Side-chain swaps in a minibinder against a blue (type 1) copper domain-containing protein

The target was a blue (type 1) copper domain-containing protein from unclassified Bacteroidota.

Target sequence: MKTQLITLGIAATLLASCGGESPKSTEAASQNAPAQSYEFTVNAVGNTMSDMSYDTKELKVKAGSKVKVNLTNTGSDAAMLHNIVFVKQGTEKDVAMEGINLKDQNYFNSTNANVIAGSAVAQPGASVTLEFTAPEAGTYTYICTYPGHWQKMQGVLIVE

Starting binder sequence: QKMELFKEHLKPFFSKEVLEEIERKSGGSRKLYIKYALDYYLKKGDYENLESIAIIVYVLFFKQ

All structures and binding effects described here, however plausible, were computed and not measured.

Step 1. I56Y replaced an isoleucine in the binder's fourth helix that rested against target P147. With the starting design as the baseline, the swap lowered predicted affinity and was dropped. The variant could not be placed reliably on the target, so its contacts were unknown. A tyrosine is longer than an isoleucine and ends in a hydroxyl, and it may have been too large or too polar for this spot.

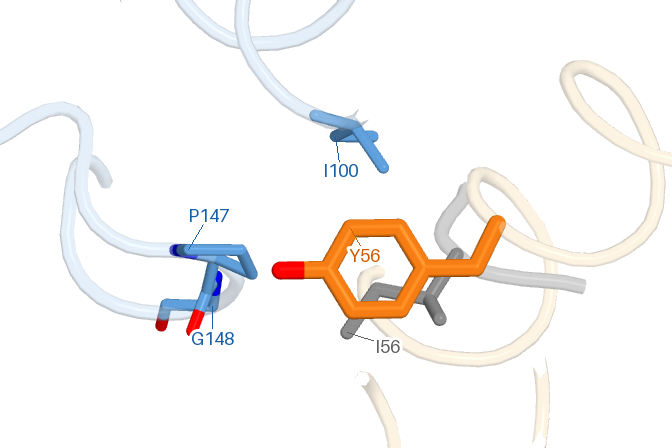
I56Y is shown with target I100, P147 and G148, with the old side chain in gray, the new one in orange and target residues in blue. These views use one predicted model apiece and draw its polar contacts as dashes; the description keeps to bonds found in a majority of the models.

Step 2. H9D changed a histidine in the binder's first helix that also lay against target P147. Relative to the starting design, the variant was predicted to bind worse and was not kept. No dependable bound arrangement emerged. Aspartate probably served poorly because it exchanged a flat ring, well suited to covering a proline, for a short charged group.

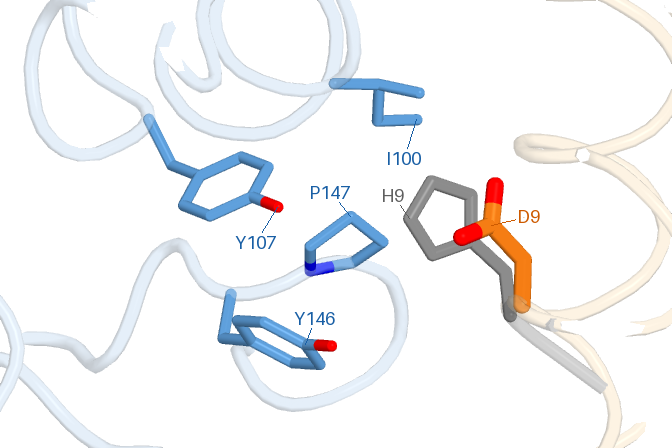
H9D is shown with target Y107, Y146 and P147, with the variant overlaid on the earlier design's pose.

Step 3. L60V shortened a leucine in binder helix 4 that only grazed target N101. The computed comparison with the starting design came out worse, and leucine stayed. The variant's position on the target was uncertain. So faint a contact did not explain the loss, although valine favors helices less than leucine does and may have unsettled the binder itself.

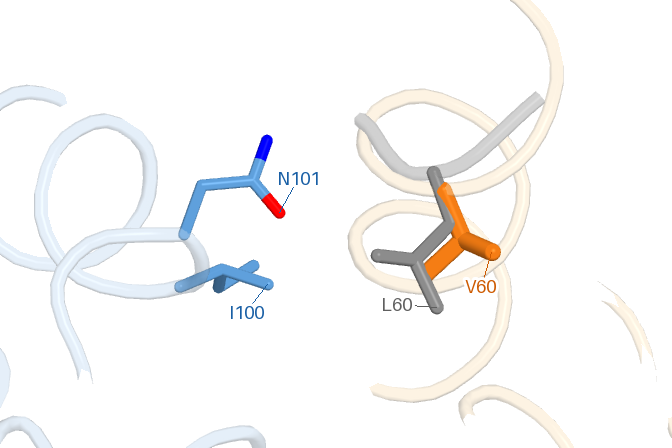
L60V is shown with target I100 and N101, with the variant overlaid on the earlier design's pose.

Step 4. E51D removed one methylene from a glutamate in binder helix 4 that formed a salt bridge with target K93 and a hydrogen bond with target Q151. The predicted effect on binding was negative, and the starting design was retained. No trustworthy complex was obtained. Since the charge was unchanged, the shorter side chain may have failed to reach its partners, or aspartate's lower helix propensity may have mattered.

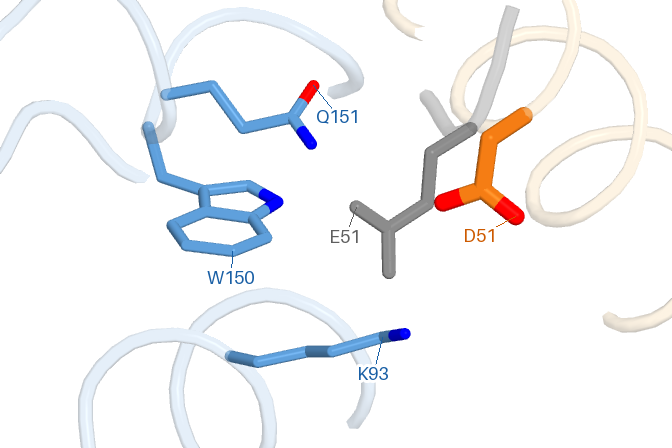
E51D is shown with target K93, W150 and Q151.

Step 5. L60S put a small polar residue in place of the binder leucine that brushed target N101. Measured against the starting design in the calculation, the swap reduced predicted affinity and was discarded. Again the binder had no well-defined placement. Serine and valine are both smaller and less helix-favoring than leucine, so either property could have accounted for the two results at this position.

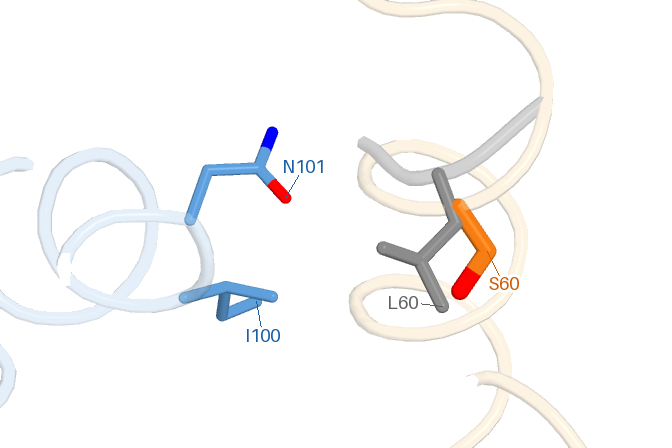
L60S is shown with target I100 and N101, with the variant overlaid on the earlier design's pose.

Step 6. S52T added a methyl group to a serine in binder helix 4 that sat against target G148 and hydrogen-bonded to its backbone. The variant was expected to bind worse than the starting design and was set aside. Its contacts could not be assigned with confidence. A glycine lets a partner come very close to the target's backbone, and this close approach may have left no room for a larger side chain.

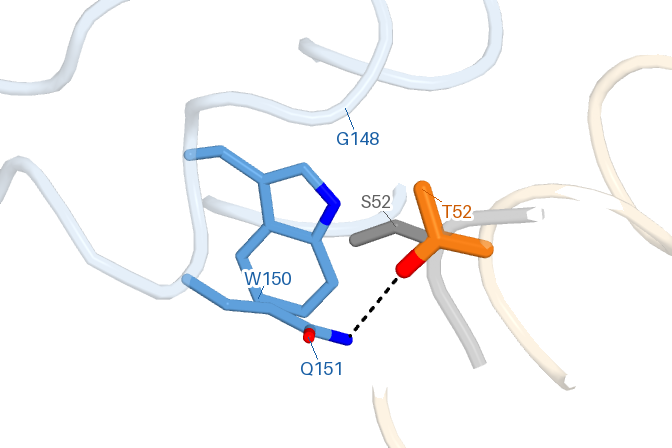
S52T is shown with target G148, W150 and Q151.

Step 7. I55E introduced a charge into binder helix 4, where an isoleucine had touched target K93, M97 and W150. The prediction was far better than for the starting design, and this variant became the best design so far. Binder E55 formed a salt bridge with K93 and a hydrogen bond with W150 while staying in contact with M97. Elsewhere, binder H9 gained contact with target Y107 and a hydrogen bond to target Y146, and binder P12 gained a backbone-to-backbone hydrogen bond with target M49. Glutamate probably suited this mixed site because its methylenes could lie along the methionine while its carboxylate satisfied the lysine's amine and the tryptophan's ring NH, which isoleucine could not do.

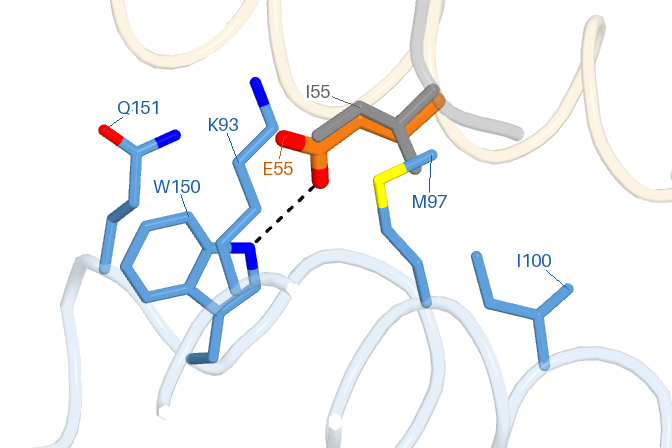
I55E is shown with target K93, M97 and W150.

Step 8. S52E placed a glutamate at the binder serine that now lay against target G148 and hydrogen-bonded to target Q151. Its predicted effect on binding, compared with the I55E design, was strongly negative, so serine remained. No credible binding geometry was found. Together with S52T, this suggested a tight space beside G148, and the added charge could also have been repelled by binder E48, E51 and E55.

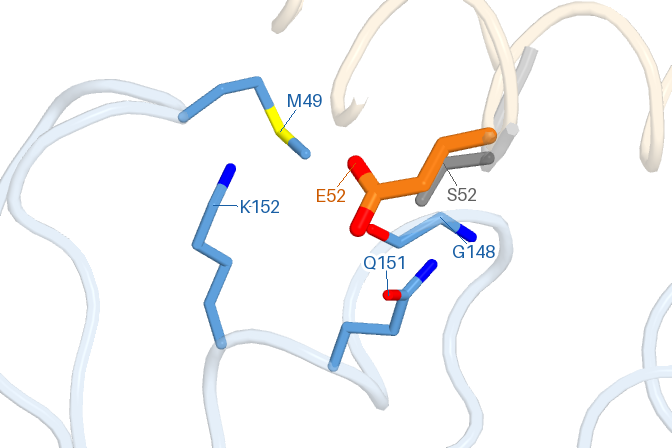
S52E is shown with target M49, G148, Q151 and K152.

Step 9. P12S replaced a proline in binder helix 1 that touched target M49, A79 and M80 and shared a backbone hydrogen bond with M49. With the best design so far as the baseline, the swap raised predicted affinity and was carried forward alongside I55E. Binder S12 gave up the proline's contacts, hydrogen-bonded to the backbone of A79, and both touched and hydrogen-bonded to target H149. Hydrogen bonds from binder H9, N49 and E51 to target Y146, K152 and Q151, respectively, were lost. A compact hydroxyl able to engage two polar groups in the target's loops apparently outweighed these losses.

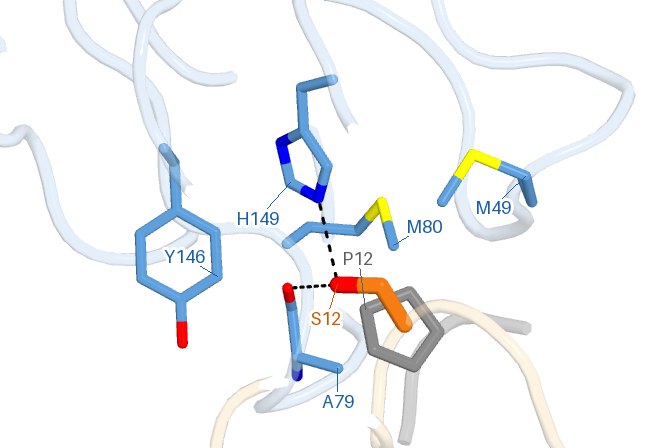
P12S is shown with target M49, A79, M80 and H149.

Step 10. K11Y exchanged a lysine in binder helix 1 that made only marginal contact with target A79. Relative to the best design so far, the variant was predicted to bind worse and was not adopted. The tyrosine was just as peripheral to A79, and binder N49 regained its hydrogen bond with target K152. These contacts did not account for the decline.

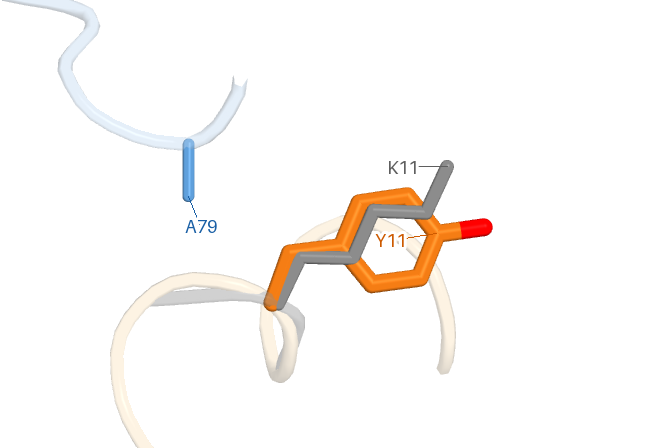
K11Y is shown with target A79.

Step 11. I56R put an arginine at the binder isoleucine that by now contacted both target I100 and P147. The computed result was far worse than the best design so far, and isoleucine was kept. The variant had no reliable placement on the target. Like tyrosine, arginine was probably too large and polar for a site formed by two nonpolar side chains, with the added cost of shielding a charge from water.

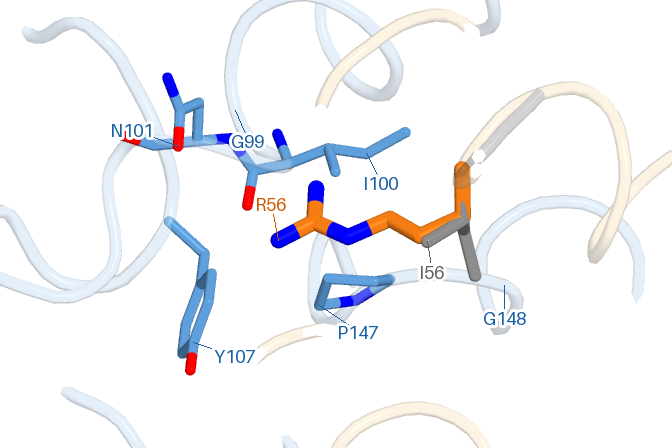
I56R is shown with target I100, N101, P147 and G148, with the variant overlaid on the earlier design's pose.

Step 12. H9F changed the binder histidine that now lay against target Y107, Y146 and P147 and hydrogen-bonded to Y107. The predicted effect on binding was positive, and the swap joined P12S and I55E in the best design so far. Binder F9 touched the same residues without the hydrogen bond. A salt bridge between binder E8 and target K103 disappeared, as did the close packing of binder S12 against target H149. Taken with H9D, the result suggested that this patch of tyrosine and proline rings rewarded a nonpolar aromatic surface more than a polar group.

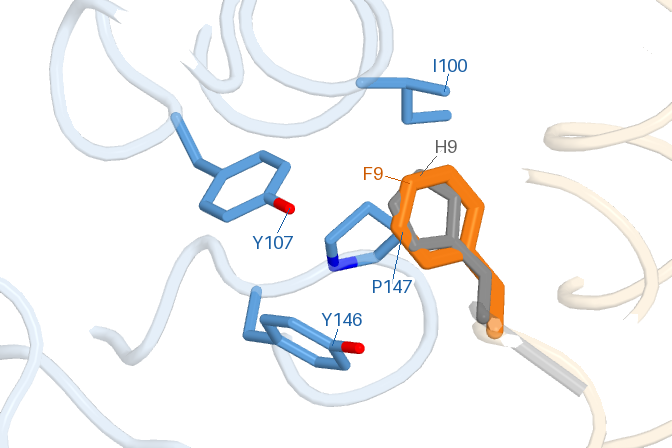
H9F is shown with target Y107, Y146 and P147.

Step 13. V59A trimmed a valine in binder helix 4 that touched target M97, I100 and N101. The swap left predicted affinity at about the level of the best design so far and was not carried forward. Binder A59 still touched I100 and made a backbone hydrogen bond to N101, while the salt bridge from binder E8 to target K103 returned. Either these gains offset the lost packing, or valine's extra bulk had contributed little.

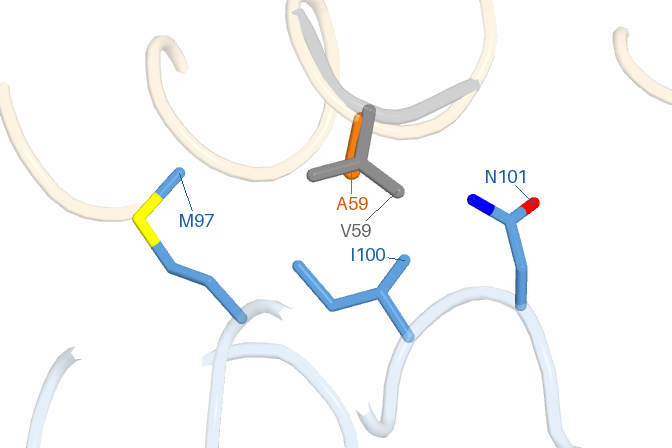
V59A is shown with target M97, I100 and N101.

Step 14. K11R conserved the positive charge of the binder lysine that skimmed target A79. The variant was expected to bind about as well as the best design so far, which stayed unchanged. Arginine likewise scarcely reached A79, and the salt bridge between binder E8 and target K103 appeared here too. The contrast with K11Y hinted that a flexible, charged side chain suited this edge position, though no direct contact showed why.

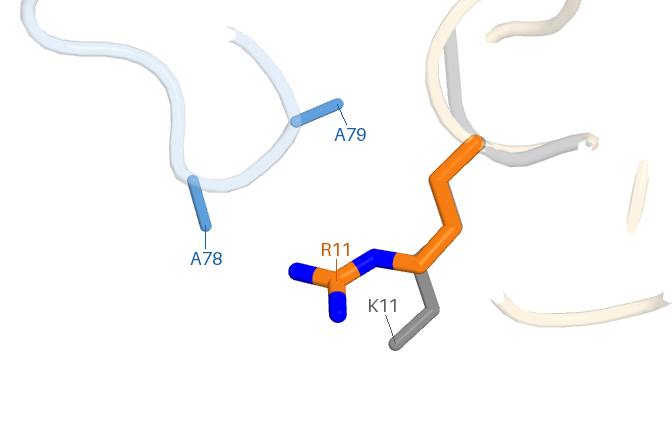
K11R is shown with target A78 and A79.

Step 15. I56R was made again, this time in the design carrying F9, where binder I56 rested against target P147 alone. The prediction was far worse than for the best design so far, and the swap was rejected. Once more, no convincing complex was obtained. The same result in two backgrounds strengthened the inference that the surface around P147 could not accommodate a long, polar side chain from this position.

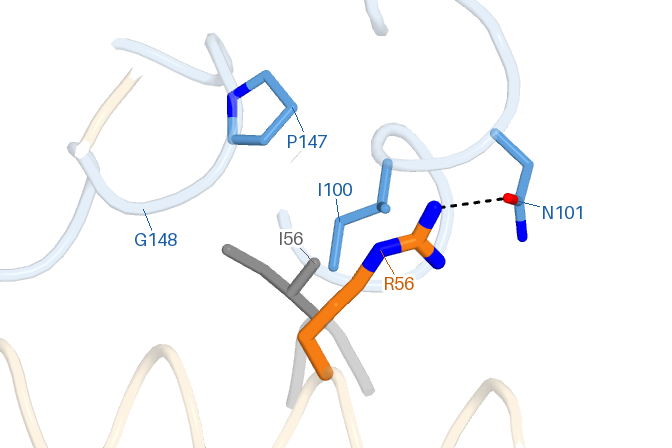
I56R is shown with target I100, N101, P147 and G148.

Step 16. L5E replaced a leucine in binder helix 1 that lay barely within reach of target K103. The predicted effect on binding was about neutral relative to the best design so far, and leucine was retained. The glutamate made equally slight contact and formed no salt bridge with K103, while binder V59 lost contact with target N101. An opposite charge nearby evidently offered little without a geometry that allowed pairing.

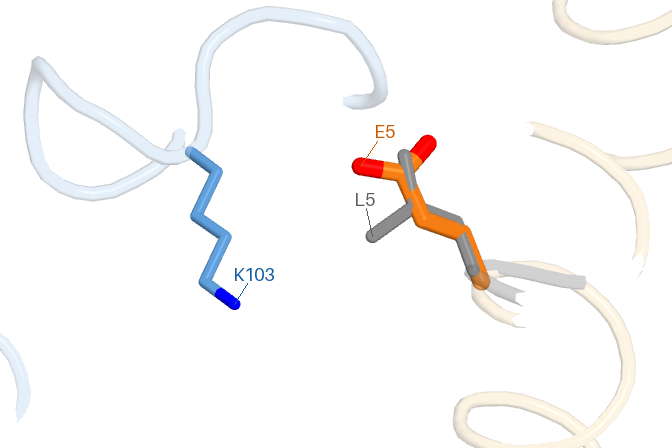
L5E is shown with target K103.

Step 17. S12Q lengthened the binder serine that hydrogen-bonded to target H149 and to the backbone of target A79. With the best design so far as the baseline, the swap lowered predicted affinity and was dropped. Binder Q12 kept a hydrogen bond to H149, traded the A79 bond for one to the backbone of target P147, and touched target M49 and Y146. Binder I56 gained contact with target I100, but binder F13 lost contact with target G148, binder V59 lost contact with target N101, and binder S52 lost its hydrogen bond to target Q151. The longer side chain may have made its new contacts at the price of shifting the rest of the interface.

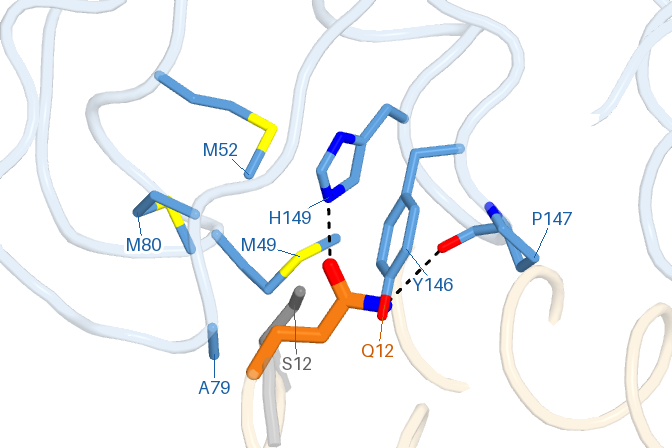
S12Q is shown with target M49, A79, Y146, P147 and H149.

The best design overall was H9F+P12S+I55E, which was predicted to bind far better than the starting design, with a confidently modelled interface.

Final binder sequence: QKMELFKEFLKSFFSKEVLEEIERKSGGSRKLYIKYALDYYLKKGDYENLESIAEIVYVLFFKQ

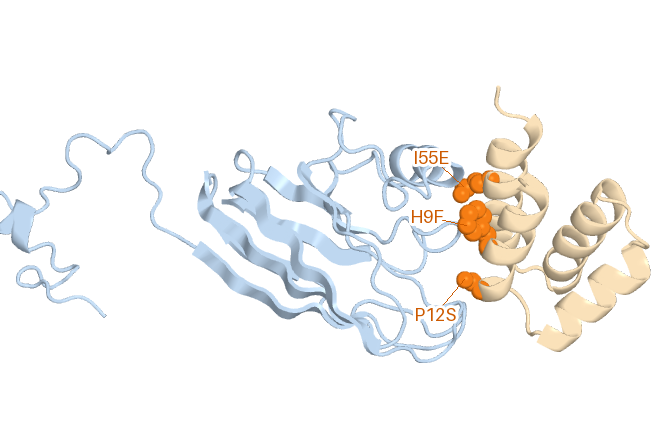
The final complex is shown with the target in pale blue, the binder in pale orange and the side chains that differ from the start as orange spheres.

The predictions favored an interface carried by binder helices 1 and 4. In helix 1, they favored a nonpolar aromatic ring at position 9, against target Y107, Y146 and P147, and a small hydrogen-bonding side chain at position 12, between target H149 and the backbone of target A79. In helix 4, the largest predicted gain came from glutamate at position 55, which engaged target K93, M97 and W150. Also favored were a full-length glutamate at position 51 for target K93, a small serine at position 52 near target G148 and Q151, a medium-sized aliphatic residue at position 56 against target P147, and leucine at position 60, which finally rested against target I100. Binder F13 touched target M49 and G148, and binder E48 paired with target K152, but neither was varied.

The predictions disfavored aspartate at binder positions 9 and 51, tyrosine at 11, proline or glutamine in place of serine at 12, and valine or serine at 60. The largest predicted losses came from long, charged side chains at 52 and 56, and threonine and tyrosine, respectively, were also disfavored there. Glutamate at 5, arginine at 11 and alanine at 59 were tolerated without predicted benefit.